# Mutations in a minibinder against bacterial S23 ribosomal protein

Target, bacterial S23 ribosomal protein: MRKFKELQIWQLGIEITKAIYKIAEKLPKEERFGIRSQMTRAAVSIPTNIAEGSSRQSDVDFRRFLEIALGSLYELETQLIVLKELSIIDNKELDPIFEIIEQESKMINRFMSKVKTFSNSPTPKPQHLTPKTQPK

Starting binder: MEELIKALKKLDKIVSIIVNLAEKYRKKNPLASRVTLAAAVEFILNFLKNEDKEFYKKFKKIYKEAKRKGPTKVRKKLIKKFKKLAKKIMQ

In silico complex, binder last:
């Protein structure tokens, strides 16, 4: 009935969000670079945009929201790489999250290919049989 | 002053990490490359907001205009300006 909750890309987006909130709890509340608040915003944006796109009638709109979700995923990955390079969070905690992010990226890209294919589907509907009326 | 220079060195290192990552993506994943460069600009803006409001205003204005124009080239310019400033301050 609510189709977006059945999408694996949405379910995995929720799992990423849960993992990121656990990492964010380990970061200082006050920091010069705003990493904590940026990470949680980026993480939430992933399932939020997947859900929003799934509600759209147009395949073009759905793809647009999936691209936004994918962008948020890459933003999040970049922030986690910074945490890793600065040794702020243990690699043992980050590596599983990097794996889930890679899986989500592959799944969103695969899903976007399917949506594009339906947009370009050779649906045999000759709807433009009547020429447009000329202005009077 | 010494704490500001230490923080600026850390930010410069972060920006370098992100720029190298964006170049790694450039041909294979242009979306990831674009988003990664945008992240570098956001780190710079967040730092400047707290530490140098004059440069924050300048960089924010350029960045806002860059977002409208689809701006990998402009983001690279902003990052280069930051690194030039950082080098000057850290001397």

All structures and binding effects described here were predicted by computation, not measured.

## Trial 1: Asn29 to Arg

Asn29 to Arg was computed to bind far more weakly than the template (the best design so far, here the starting binder). Asn29, in a binder loop, had packed against target Tyr74 and hydrogen-bonded to it. The variant could not be placed reliably, so the arginine's contacts were unknown.

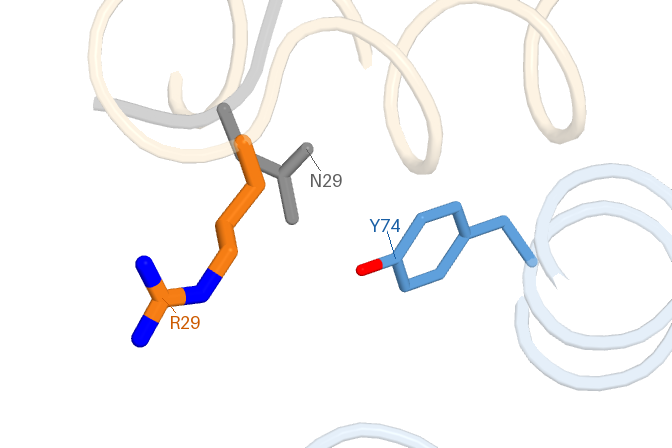
Asn29 to Arg overlaid on the template pose near target Tyr74, with the old side chain gray, the new one orange and the target blue. In every panel, a dashed line is a polar contact in that particular model; the text follows the consensus of the predictions, so the two can differ.

## Trial 2: Leu31 to Tyr, Ala32 to Met, Phe47 to Glu

For Leu31 to Tyr, Ala32 to Met and Phe47 to Glu, binding was expected to fall sharply. On binder helix 2, Leu31 had touched target Leu70 and Tyr74, Ala32 target Tyr74, and Phe47 target Phe33. No dependable pose emerged. Crowding near Tyr74 or a charge beside Phe33 may have been responsible.

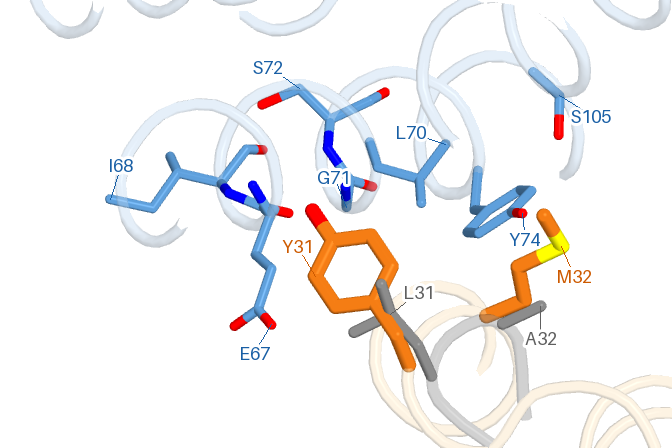
Leu31 to Tyr and Ala32 to Met overlaid on the template pose near target Leu70, Gly71 and Tyr74.

## Trial 3: Lys10 to Leu

Lys10 to Leu made the design a better predicted binder, and it became the template. Both side chains, on helix 1, lay against target Phe33 and Leu86, but leucine probably suited this hydrophobic pair better than charged lysine. Binder Asn46 stopped packing against target Phe33.

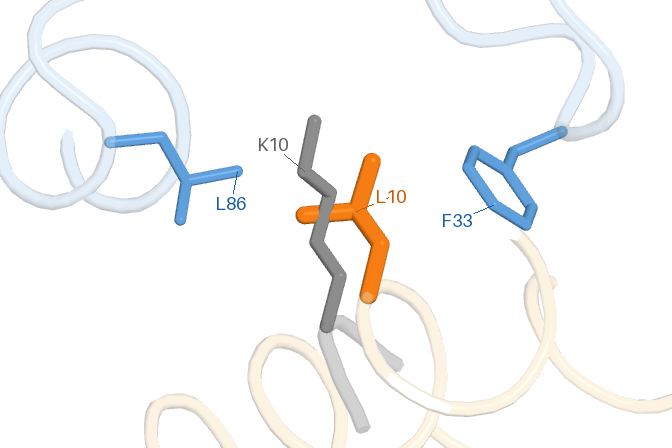
Lys10 to Leu beside target Phe33 and Leu86.

## Trial 4: Asn29 to Arg

The modelled complex with Asn29 to Arg, now in the Leu10 background, was less tight than the template's. The arginine only grazed target Tyr74 and Ser105, losing the asparagine's hydrogen bond and packing. A short amide seemed to fit here better than a long, charged chain.

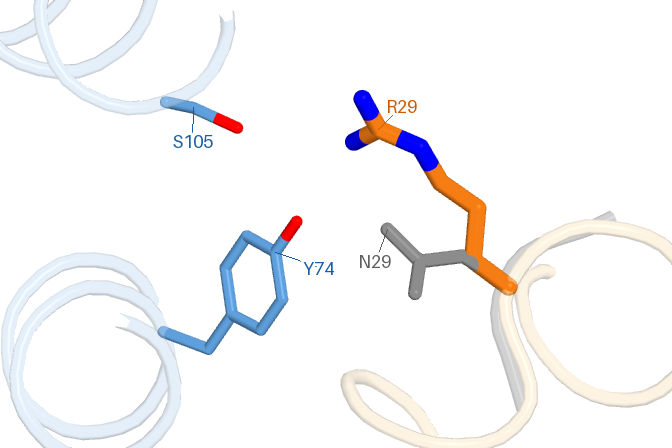
Asn29 to Arg with target Tyr74 and Ser105.

## Trial 5: Leu11 to Val

When binding was examined for Leu11 to Val, the prediction was a large loss. This helix 1 position still touched target Phe33. Binder Leu21 lost target Thr78, while binder Asn46 regained packing with target Phe33 and binder Asn50 hydrogen-bonded to the target Arg32 backbone. These contacts did not explain so large a loss, though valine's shorter reach and lower helix propensity may have mattered.

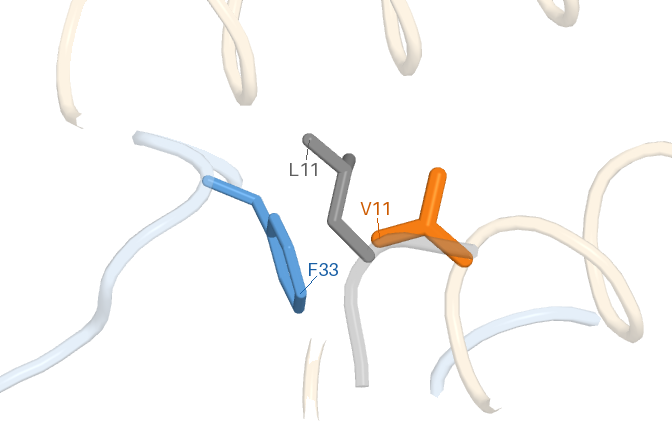
Leu11 to Val beside target Phe33.

## Trial 6: Leu31 to Phe

Computed binding for Leu31 to Phe was essentially unaltered, and the template was kept. The ring retained leucine's contacts with target Leu70 and Tyr74 and added Gly71, but binder Asn29 no longer packed against Tyr74. Gain and loss may have cancelled.

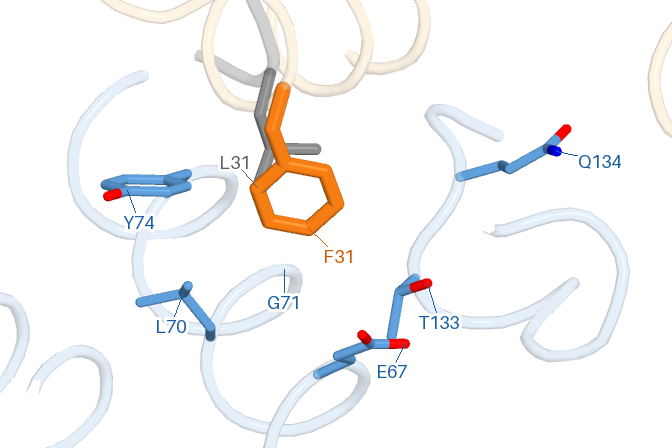
Leu31 to Phe with target Leu70, Gly71 and Tyr74.

## Trial 7: Leu21 to Gln

For Leu21 to Gln, the model expected binding to fall. Like leucine, the glutamine on helix 1 rested on target Thr78 and Ile81, where a polar amide was probably a poorer match. Binder Tyr25 gained contact with target Tyr74, but binder Asn29 lost its hydrogen bond there, and binder Leu31 left target Leu70 and Tyr74.

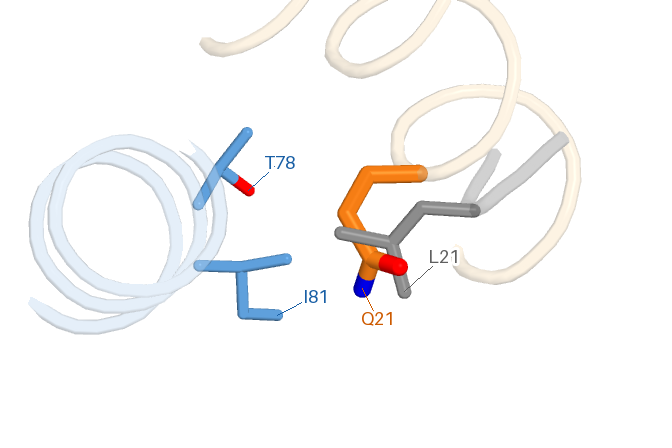
Leu21 to Gln beside target Thr78 and Ile81.

## Trial 8: Leu4 to Met, Leu21 to Ile, Glu51 to Arg

Leu4 to Met, Leu21 to Ile and Glu51 to Arg made predicted binding much worse. Position 4 lost a faint contact with target Arg32, Ile21 kept target Thr78 and Ile81, and loop residue 51 switched its salt bridge from target Arg32 to target Glu31. The pose shifted, and binder Leu11 and Phe47 came off target Phe33. The charge reversal was a plausible cause, but was not tested alone.

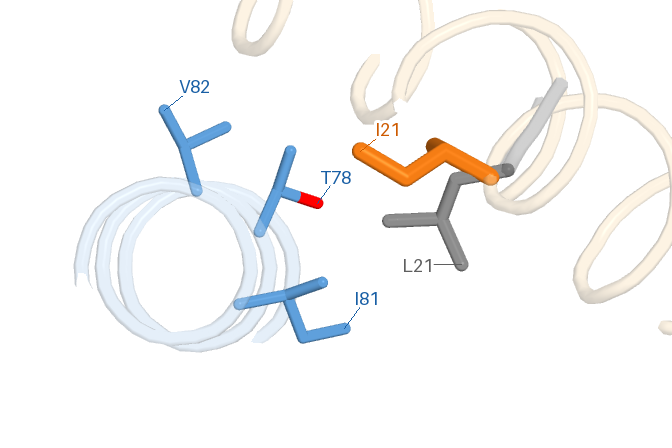
Leu21 to Ile with target Thr78, Ile81 and Val82.

## Trial 9: Ala7 to Glu, Lys9 to Glu

The complex with Ala7 to Glu and Lys9 to Glu was predicted to be tighter, and both helix 1 mutations entered the template. Glu7 kept alanine's packing against target Arg32 and added a salt bridge, while binder Phe47 and Glu51 also gained contacts with that arginine. Position 9 had no steady target contact before or after, so charge pairing at position 7 was the likelier, though unisolated, explanation.

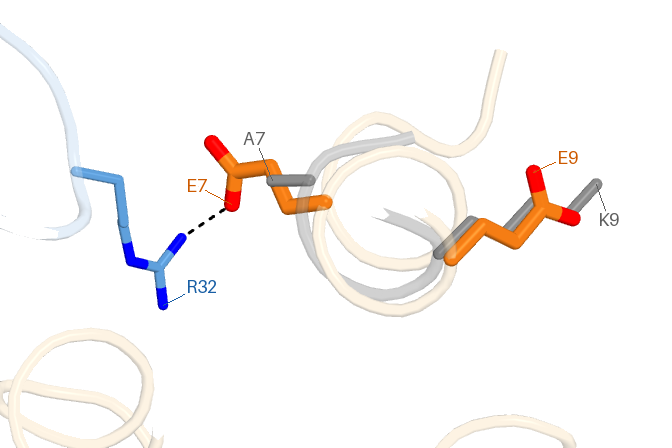
Ala7 to Glu and Lys9 to Glu with target Arg32.

## Trial 10: Arg75 to Lys

Examining Arg75 to Lys gave a large predicted loss in binding relative to the template. Neither side chain, on binder helix 4, steadily touched the target. Binder Glu42, however, lost its packing with target Gln38 and its salt bridge to target Arg41, along with an unfavorable approach to target Glu75. The effect appeared indirect, and its mechanism was unclear.

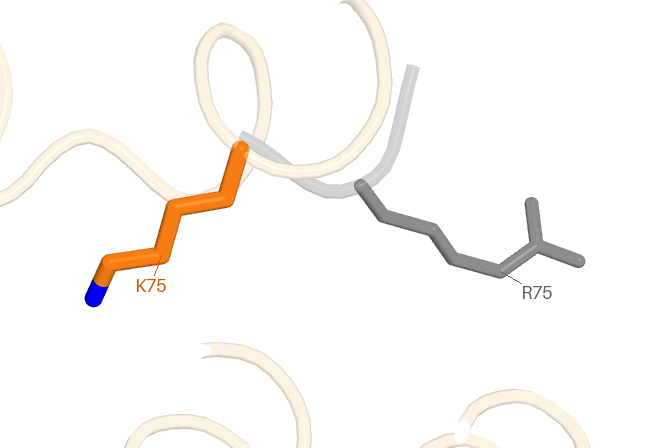
Binder Arg75 to Lys, with the old binder overlaid on the new pose and no target residue close enough to draw.

## Trial 11: Ala39 to Leu, Asn46 to Asp

Weaker binding was computed for Ala39 to Leu with Asn46 to Asp, both on helix 2. Ala39 had only brushed target Thr78, whereas leucine pressed against it and target Glu75. Asp46 lost the asparagine's hydrogen bond to the target Phe33 backbone, perhaps because a carboxylate cannot donate one. Binder Glu42 also parted from target Gln38 and Arg41.

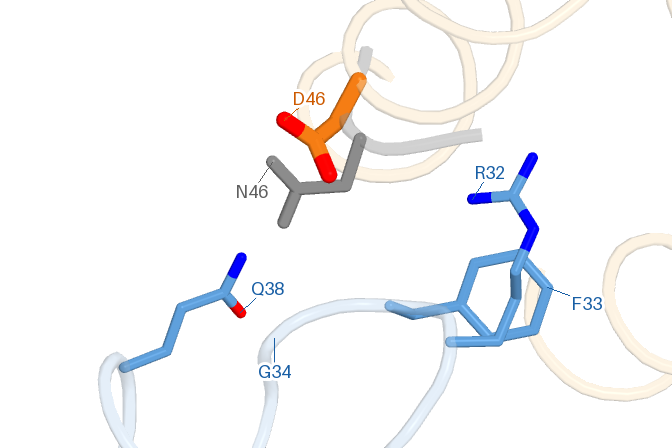
Asn46 to Asp near target Arg32, Phe33 and Gly34.

## Trial 12: Asn29 to Arg, Ala39 to Leu, Asn46 to Asp

For Asn29 to Arg, Ala39 to Leu and Asn46 to Asp, binding was expected to drop steeply. Leu39 again met target Glu75 and Thr78. Arg29 formed a salt bridge with target Glu77, and Asp46 another with target Arg32. These apparently could not replace the asparagines' hydrogen bonds to target Tyr74 and Phe33, or the lost bridge from binder Glu42 to target Arg41.

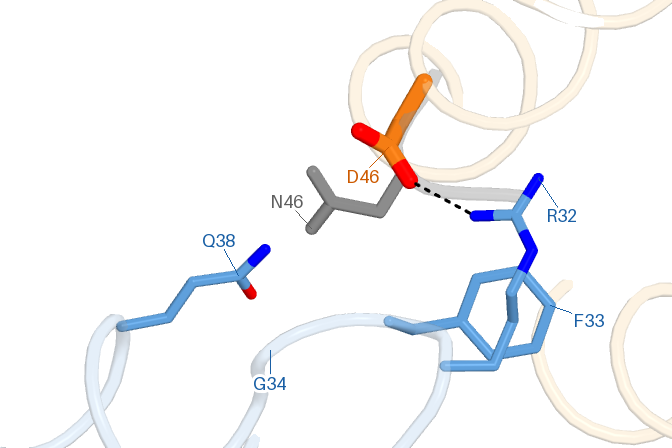
Asn46 to Asp with target Arg32, Phe33 and Gln38.

## Trial 13: Leu11 to Gln, Ile18 to Val

Leu11 to Gln with Ile18 to Val made the design a far poorer predicted binder, with no reliable pose. On helix 1, Leu11 had covered target Phe33, and Ile18 target Thr78 and Val82. Losing Leu11 fitted trial 5 as an explanation, but the two mutations were not separated.

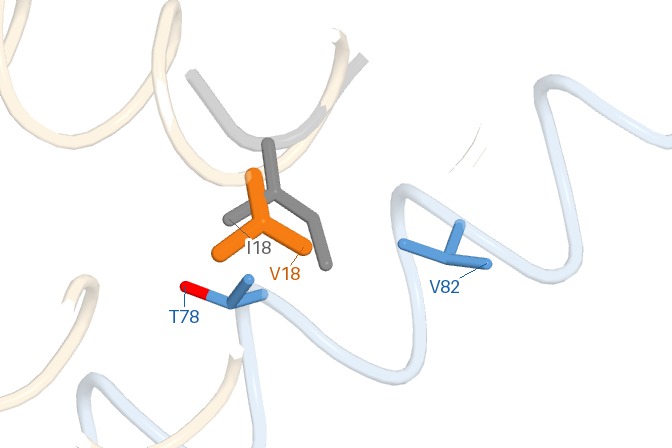
Ile18 to Val with target Thr78 and Val82.

## Trial 14: Glu7 to Asp, Phe47 to Tyr, Glu51 to Tyr

The modelled complex with Glu7 to Asp, Phe47 to Tyr and Glu51 to Tyr was much less tight than the template's. Asp7 kept the salt bridge to target Arg32 and Tyr47 stayed on target Phe33, but Tyr51 lost the glutamate's bridge to Arg32 and found no steady partner. Binder Glu42 also left target Gln38 and Arg41. The lost charge pairs may have contributed.

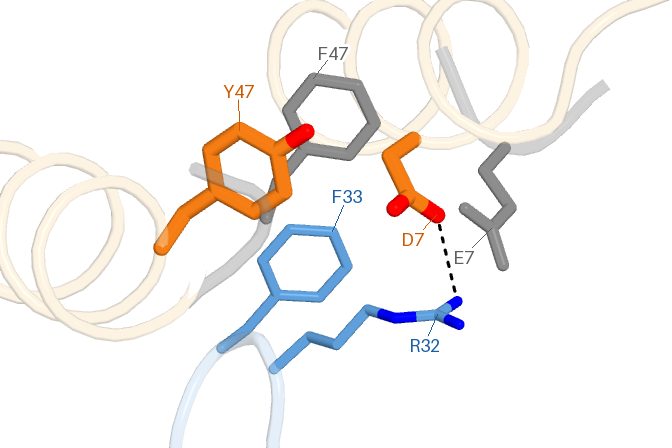
Phe47 to Tyr and Glu7 to Asp beside target Arg32 and Phe33.

## Trial 15: Ala39 to Leu

With Ala39 to Leu examined alone, the predicted result was a loss in binding. Leucine reached target Glu75, Thr78 and Gln79, where alanine had scarcely touched Thr78, yet binder Phe47 and Glu51 lost contacts with target Arg32. Added bulk here probably disturbed the fit elsewhere.

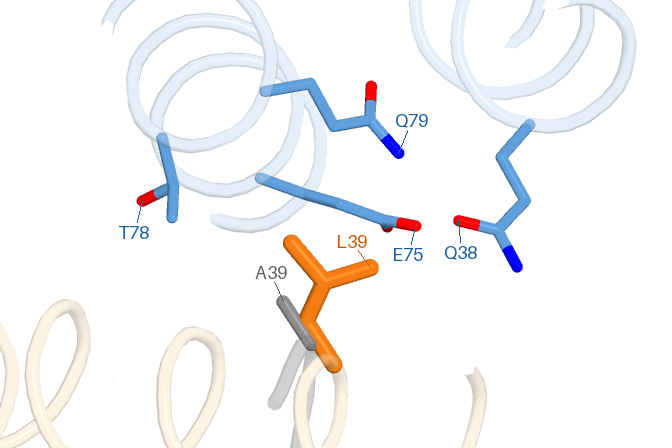
Ala39 to Leu with target Glu75, Thr78 and Gln79.

## Trial 16: Glu7 to Arg, Ile17 to Val, Glu51 to Lys

Far weaker binding was computed for Glu7 to Arg, Ile17 to Val and Glu51 to Lys. Both glutamates had paired with target Arg32, and Ile17 on helix 1 had lain against target Glu85 and Leu86. No trustworthy pose was found. Repulsion from Arg32 seemed likely, although the smaller valine could also have contributed.

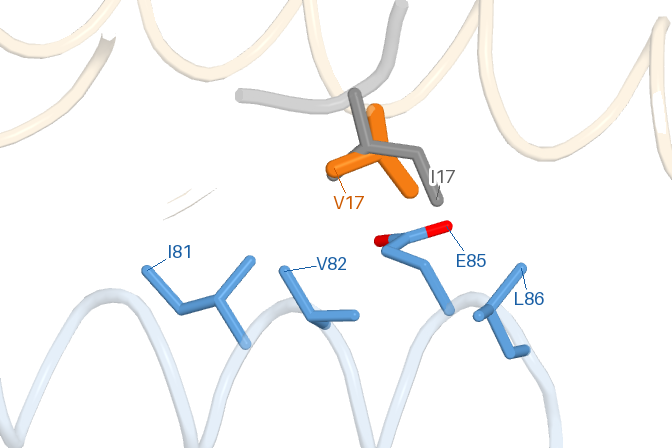
Ile17 to Val with target Val82, Glu85 and Leu86.

## Trial 17: Ile18 to Ala, Thr36 to Ala, Gly70 to Asn

For Ile18 to Ala, Thr36 to Ala and Gly70 to Asn, the model expected binding to rise, and all three were kept. Ile18 had packed against target Thr78 and Val82, and Thr36 on helix 2 had hydrogen-bonded to Thr78; both alanines only grazed that threonine. Loop position 70 had no steady target contact either way. Binder Ile17, Ala39 and Phe43 gained packing with target Val82, Thr78 and Gln38, respectively. Smaller side chains may have let the helices settle closer, but no mutation was isolated.

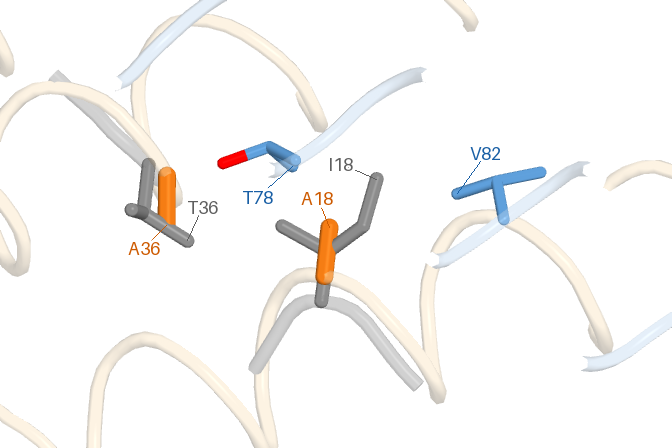
Ile18 to Ala and Thr36 to Ala with target Thr78 and Val82.

## The resulting design

The trial 17 variant was the best overall, predicted to bind far better than the start through a confidently modelled interface. It carried Ala7 to Glu, Lys9 to Glu, Lys10 to Leu, Ile18 to Ala, Thr36 to Ala and Gly70 to Asn.

Final binder: MEELIKELELLDKIVSIAVNLAEKYRKKNPLASRVALAAAVEFILNFLKNEDKEFYKKFKKIYKEAKRKNPTKVRKKLIKKFKKLAKKIMQ

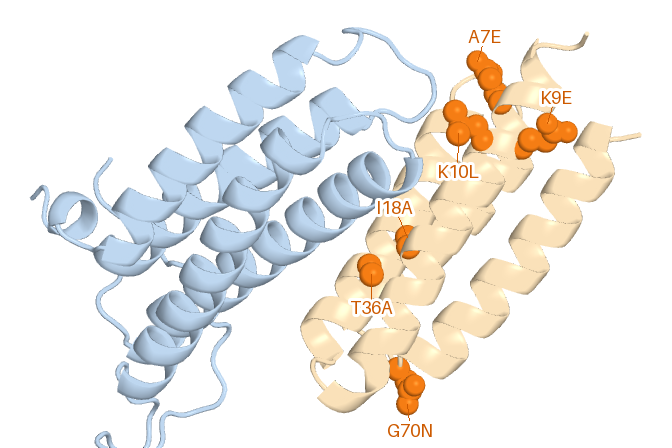
The final complex, with the target pale blue, the binder pale orange and side chains changed from the start as orange spheres.

## What the predictions favored

The predictions favored hydrophobic side chains over target Phe33, Val82 and Leu86, supplied by binder Leu10, Leu11, Ile14, Ile17, Phe43 and Phe47, with binder Leu21 on target Thr78 and Ile81. Glutamates at binder positions 7 and 51 paired with target Arg32, and binder Glu42 with target Arg41. Neutral amides at binder positions 29 and 46 hydrogen-bonded to target Tyr74 and the Phe33 backbone, while binder Leu31, Ala32 and Val35 packed around Tyr74. Facing target Thr78, the best design had small alanines at positions 18, 36 and 39.

In the binder, the predictions argued against arginine at 29, valine at 11, glutamine at 21, leucine at 39 and even lysine at 75, outside the interface. Positive charges at 7 and 51 also fared badly, though only tested alongside other mutations.